The starting design is a helical minibinder of 73 residues, set against a DUF2441 domain-containing protein from Levilactobacillus. All structures and binding outcomes described here come from computation, not from measurement.

Target sequence: MATFYHLVTRHRLQVGQVLDFSTGQLNRQATFFFSVPANVNLRDILNQPQAVTFPATDRGRHAVREVVLERVRVQSFPTLPSRLSCLYAATTIQRALAWRTLFENEGRHVLQLVKVTATGPVFYGDAANLPTTCAEPIKVKTLAAQDYWRYPAKDRLLSEVLVGGRVTVSEVVKVF

Starting binder sequence: MEESLEELMRRLFEKYQGLESEENKRLFKSFLRFFEKIEEESGLPEEEIKEAVKEIFEKFGSNIAEFFKDFFL

The binder's second helix lies along a target helix that carries Ala98, Thr101 and Leu102. Its third helix meets the target loop holding Arg156, Leu157 and Leu158, while its fourth helix and tail reach the target's His62, Arg65 and Thr133. Each variant is made from the template, meaning the best design so far, and is compared with it.

What happens when Leu44Tyr, Phe72Tyr and Leu73Tyr are made together?

Result: Predicted binding is much weaker. In the template, these loop residues rest against the target: Leu44 on Gln94 and Arg95, Phe72 on Leu102 and Glu106, and Leu73 on Phe33. The variant cannot be placed reliably, so its contacts are unknown. Tyrosine's polar hydroxyl may be costly to bury, but no single swap can be blamed.

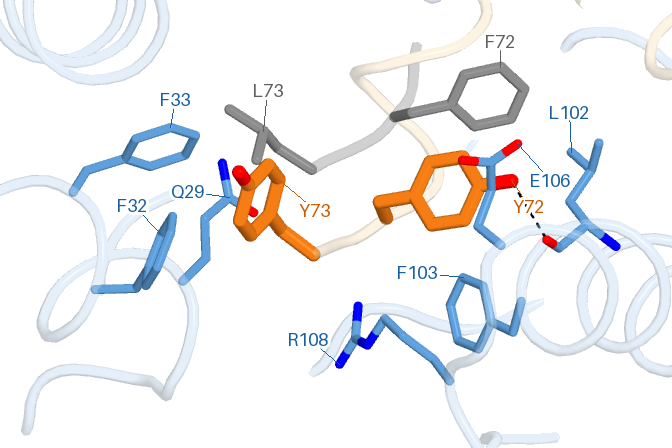
Leu73Tyr and Phe72Tyr near target Phe33, Leu102, Glu106 and Arg108, with old side chains in gray, new ones in orange and target residues in blue. Throughout, dashed lines are the polar contacts of just the one model drawn; some don't hold up in repeat predictions, and the text doesn't count them.

How does a variant with Glu48Lys, Lys59Thr and Lys69Arg fare?

Result: Its predicted affinity is far lower. The template's Glu48 forms a salt bridge with target Arg95, Lys59 hydrogen-bonds to the target backbone at Ala128 and Leu130, and the backbone of Lys69 bonds to target His62. No dependable binding arrangement emerges for the variant. Charge reversal at 48 and threonine's short reach at 59 are both plausible causes.

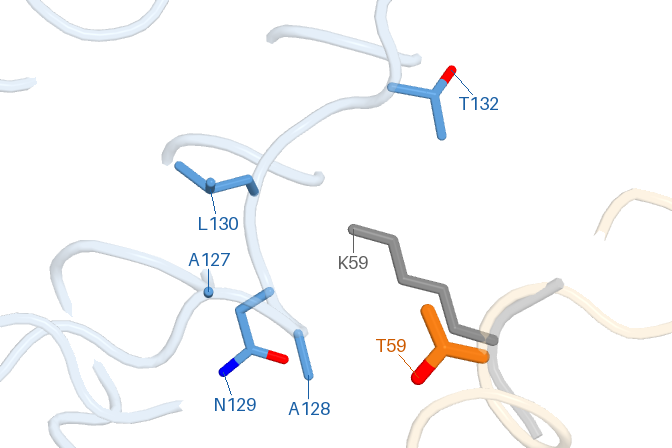
Lys59Thr, overlaid on the template's pose, near target Ala127, Ala128 and Leu130.

What is the effect of combining Phe34Leu, Ser42Trp and Lys69Arg?

Result: The combination is predicted to weaken binding greatly. On the binder's second helix, Phe34 touches target Leu102 and Asn105, and the small Ser42 fits against target Leu97 and Ala98. Tryptophan may be too bulky there, although the variant's position is uncertain and the swaps are not tested separately here.

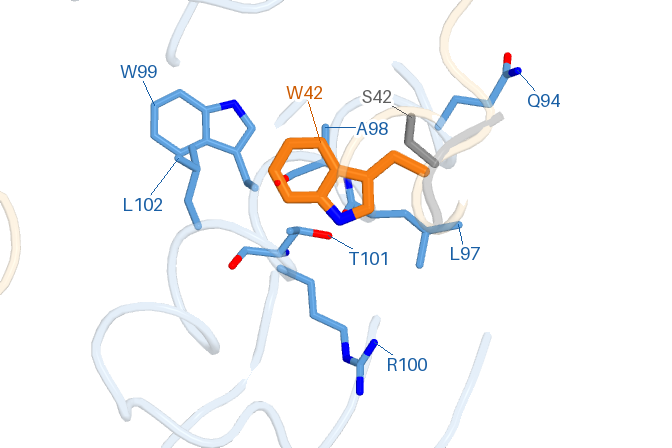
Ser42Trp, overlaid on the template's pose, near target Leu97, Ala98 and Thr101.

What does Glu48Asp do on its own?

Result: It is predicted to diminish binding sharply. From the third helix, Glu48 reaches both target Arg95 and the backbone of target Leu157. Aspartate keeps the negative charge but is one carbon shorter, and the variant has no trustworthy placement. This suggests that charge is not enough without the length to span the site.

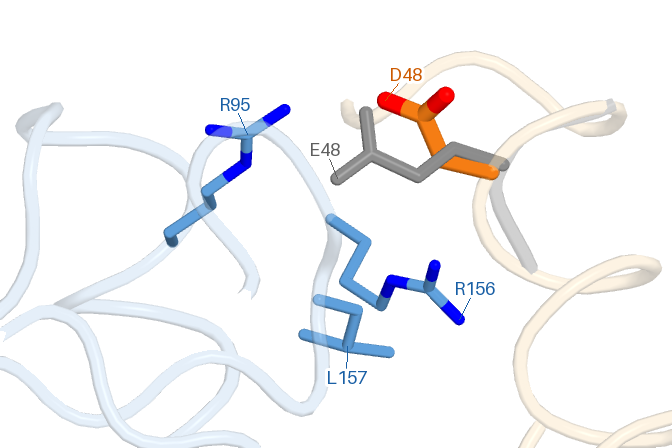
Glu48Asp, overlaid on the template's pose, with target Arg95, Arg156 and Leu157.

And Glu48Lys alone?

Result: Predicted affinity is again much lower. Lysine would put a positive charge beside target Arg95, probably turning the salt bridge into a repulsion, though no reliable complex is available to show it. This swap by itself could account for the loss in the earlier variant that contains it.

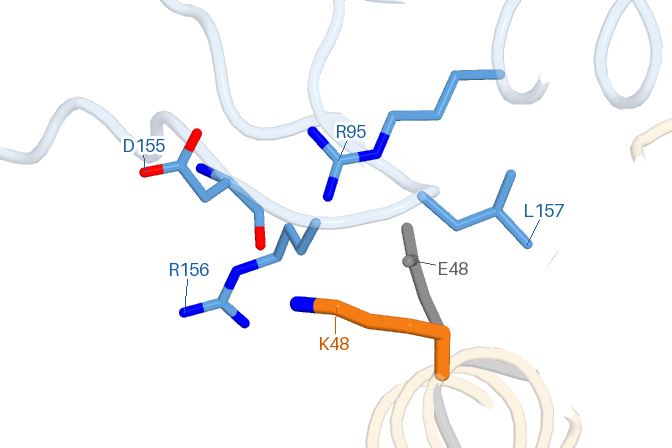
Glu48Lys, overlaid on the template's pose, with target Arg95, Asp155, Arg156 and Leu157.

How does Ala52Ile, in the third helix, affect the design?

Result: Predicted binding becomes far weaker. The methyl group of Ala52 nestles against target Leu157 and Leu158. Isoleucine is also nonpolar, yet the variant finds no clear fit. Its larger side chain, which branches close to the backbone, may hold the helix away from this loop.

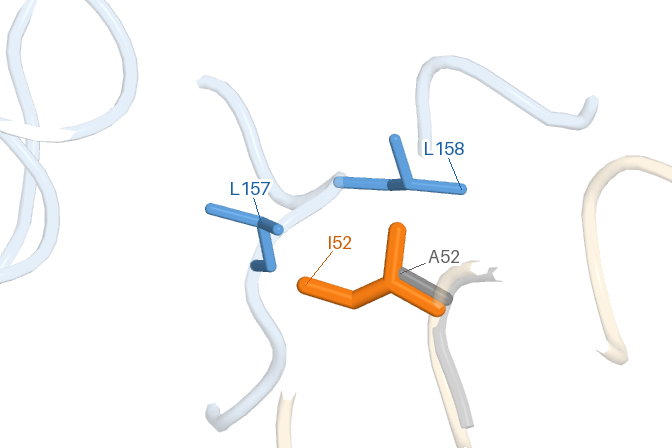
Ala52Ile, overlaid on the template's pose, beside target Leu157 and Leu158.

What about Ala52Phe at the same position?

Result: Predicted affinity is lower, though less severely than with isoleucine. Phe52 still contacts target Leu157 and Leu158, but the binder shifts. Glu48 and Lys59 lose their hydrogen bonds to the target backbone at Leu157 and Leu130, respectively. New contacts, such as Lys59 with target Asn129 and Phe67 with target Ala128, apparently do not repay the cost of making room for the ring.

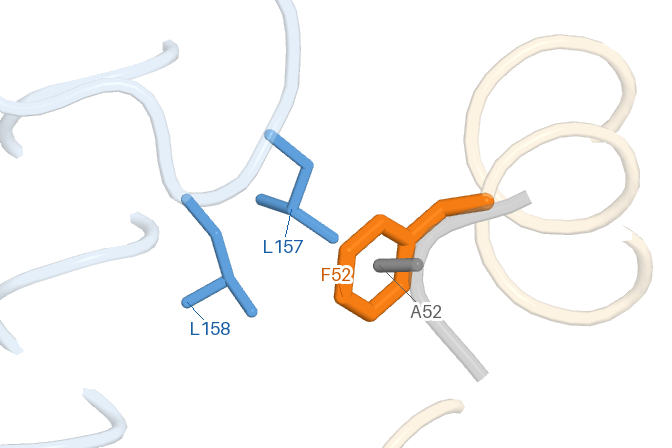
Ala52Phe beside target Leu157 and Leu158.

What follows from Glu41Arg in the second helix?

Result: This swap is predicted to weaken binding substantially. Glu41 hydrogen-bonds to target Thr101 in the template, whereas the variant's contacts cannot be established. Arginine cannot accept a hydrogen bond as a carboxylate does, and its charge may be unwelcome near target Arg100.

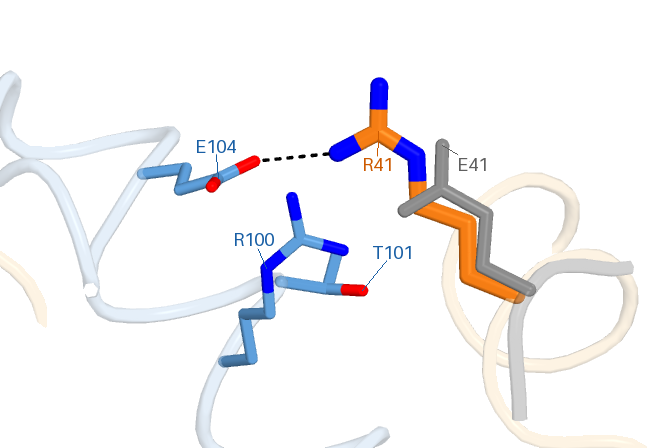
Glu41Arg with target Arg100, Thr101 and Glu104.

How do Glu55Gln, Ile56Thr and Phe71Met perform together?

Result: Predicted binding is much weaker. In the template, Glu55 pairs with target Arg156 but lies near the like-charged Asp126. Ile56 only grazes target Leu158, and Phe71 leans on target Ala127 and Leu158. Reduced nonpolar packing could be responsible, but with simultaneous swaps and no credible model of the complex, the cause stays open.

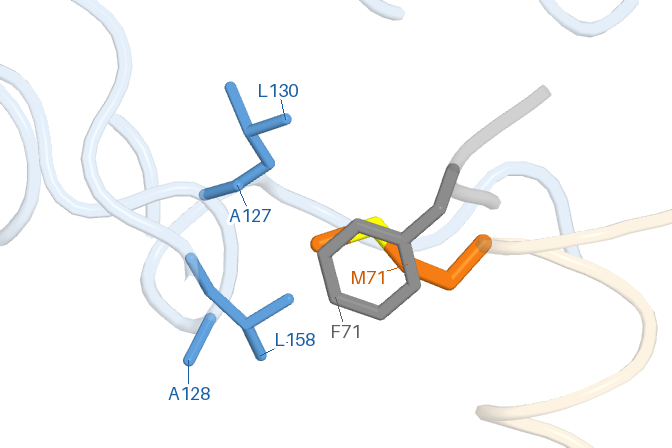
Phe71Met among target Ala127, Ala128, Leu130 and Leu158.

What does Ile38Ser do?

Result: Predicted affinity is far lower. Ile38, on the second helix, covers target Ala98 and Thr101, and with serine the binder has no well-defined position. A small polar side chain probably leaves too little hydrophobic surface between the two helices.

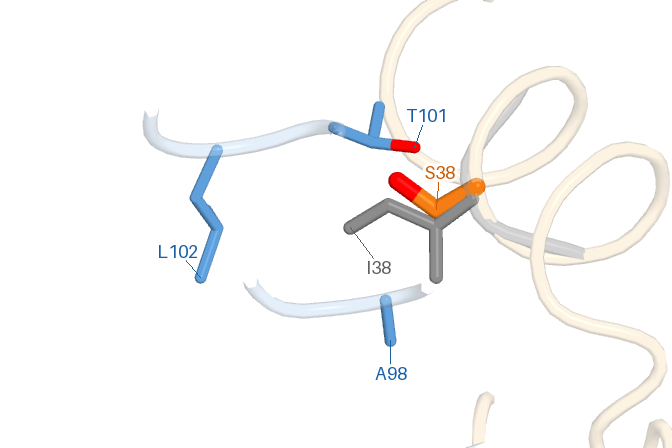
Ile38Ser, overlaid on the template's pose, facing target Ala98, Thr101 and Leu102.

What happens with Phe34Leu alone?

Result: It is predicted to boost binding greatly, and this variant becomes the template. Leu34 touches target Leu102 and Asn105, just as phenylalanine does. Elsewhere, Glu48 gains packing against target Leu157 and Lys59 gains a hydrogen bond to the backbone of target Ala127, while Phe72 loses touch with target Leu102. The smaller side chain may let the binder settle more comfortably, although the local contacts do not explain so large a gain. The earlier loss with Phe34Leu now points to Ser42Trp, Lys69Arg or their combination with it.

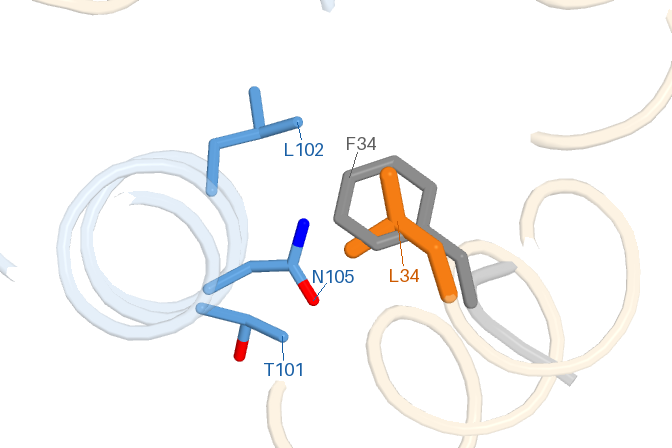
Phe34Leu with target Thr101, Leu102 and Asn105.

How does Leu73Phe, at the binder's last residue, compare?

Result: Predicted binding is essentially unchanged, so the template keeps leucine. Leu73 lies against target Phe33, and its backbone hydrogen-bonds to target Arg108. Phe73 instead meets target Trp99 and Phe103, seemingly trading one set of contacts for another of similar worth.

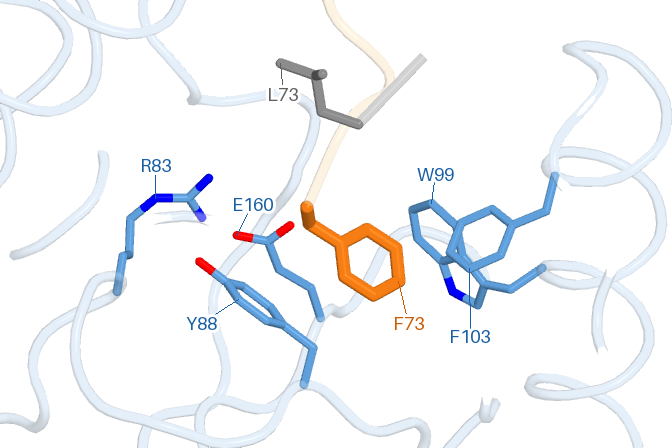
Leu73Phe, with the old binder overlaid on the new pose, near target Tyr88, Trp99 and Phe103.

What does Ala52Leu do in this template?

Result: It is predicted to diminish binding markedly. Leu52 stays against target Leu157 and Leu158, but Glu48 loses both its packing on Leu157 and its hydrogen bond to that residue's backbone. Phe71 gains contact with target Leu158, apparently to little benefit. As with phenylalanine, extra bulk at 52 seems to disturb Glu48, one helical turn away.

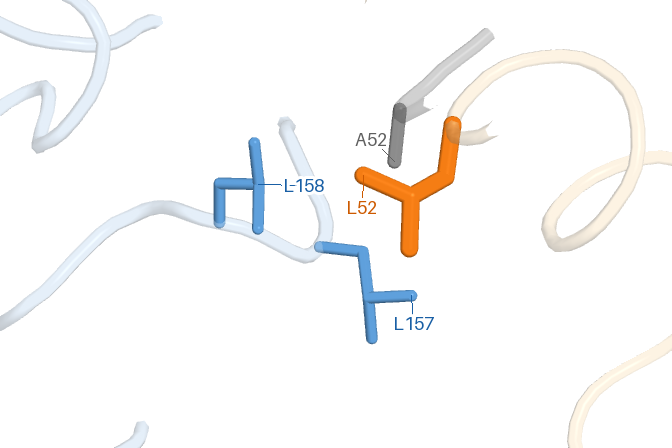
Ala52Leu beside target Leu157 and Leu158.

What comes of pairing Ile38Val with Glu55Gln?

Result: Predicted affinity is higher, and both swaps enter the template. Val38 preserves isoleucine's contacts with target Ala98, Thr101 and Leu102, remaining nonpolar where serine is not. Gln55 gives up the salt bridge to target Arg156 and rests on target Ala128 and Leu158, with no negative charge to oppose Asp126. Relief of that repulsion may help, as may the trimmer fit at 38, but neither swap is isolated.

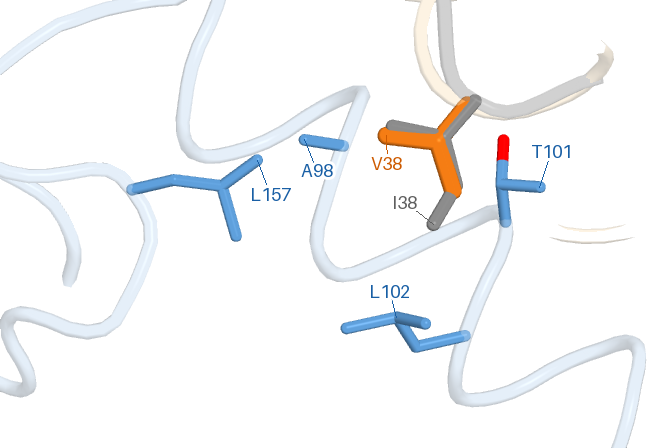
Ile38Val with target Ala98, Thr101, Leu102 and Leu157.

How does the template respond to Phe60Tyr, Glu66Gln and Leu73Phe?

Result: Together they are predicted to strengthen binding, and all are carried forward. Tyr60, like the phenylalanine it replaces, only brushes target Thr132. Gln66, on the fourth helix, stays against target Cys134 and adds a hydrogen bond to Thr133. Residue 73 loses its backbone bond to target Arg108, and its new ring lies against target Phe32, Asp58, Arg59 and His62. The backbone of binder Asp70 also gains a bond to His62, while Glu48 loses its packing on target Leu157. The new bonds and ring contacts may explain the gain, but the credit cannot be divided, and Leu73Phe alone makes little difference in the earlier template.

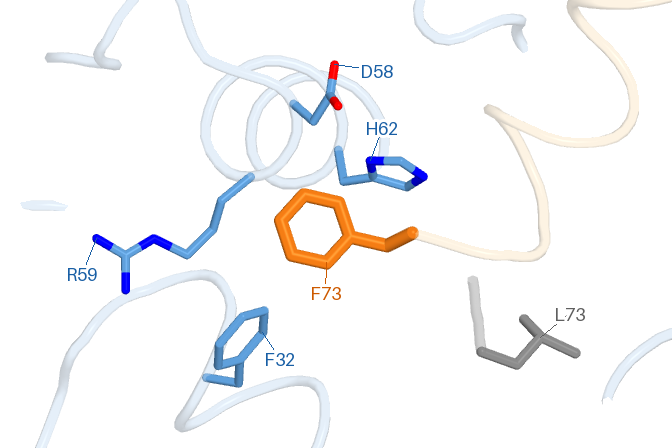
Leu73Phe, with the old binder overlaid on the new pose, near target Phe32, Asp58, Arg59 and His62.

This last variant is the best design overall, with much stronger predicted binding than the start and a confidently modelled interface. It carries Phe34Leu, Ile38Val, Glu55Gln, Phe60Tyr, Glu66Gln and Leu73Phe.

Final binder sequence: MEESLEELMRRLFEKYQGLESEENKRLFKSFLRLFEKVEEESGLPEEEIKEAVKQIFEKYGSNIAQFFKDFFF

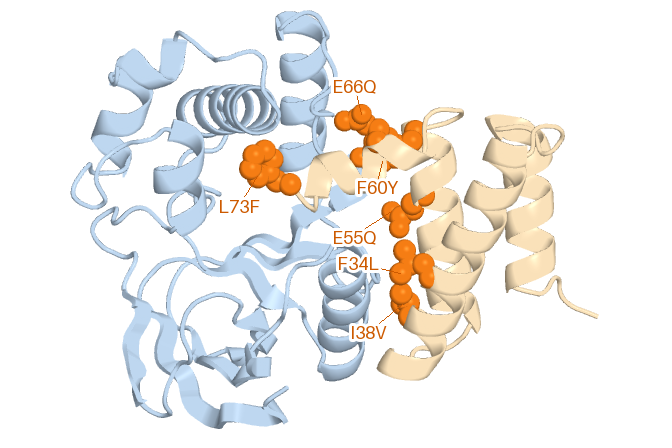
The whole final complex, with the target in pale blue, the binder in pale orange and the side chains that differ from the start as orange spheres.

Against the target helix bearing Ala98 and Leu102, the predictions favor moderately sized nonpolar side chains on the binder: leucine at 34, and valine or isoleucine at 38. Beside them, Glu41 bonds to target Thr101 and position 42 stays small. On the binder's third helix, they favor glutamate at 48, with the charge and reach for target Arg95 and the Leu157 backbone, and alanine at 52. The best design also has a neutral Gln55 hydrogen-bonded to target Asp126, Glu51 paired with target Arg156, and a long Lys59 reaching the target backbone around Ala128. Farther along, Gln66 and Asp70 bond to target Thr133, and phenylalanines at 71 to 73 supply nonpolar packing.

The predictions argue against shortening Glu48 or reversing its charge, enlarging Ala52, and placing serine at 38 or arginine at 41. Tryptophan at 42, threonine at 59 and tyrosines in the binder's loops also call for caution, although the evidence against them comes only from combined swaps.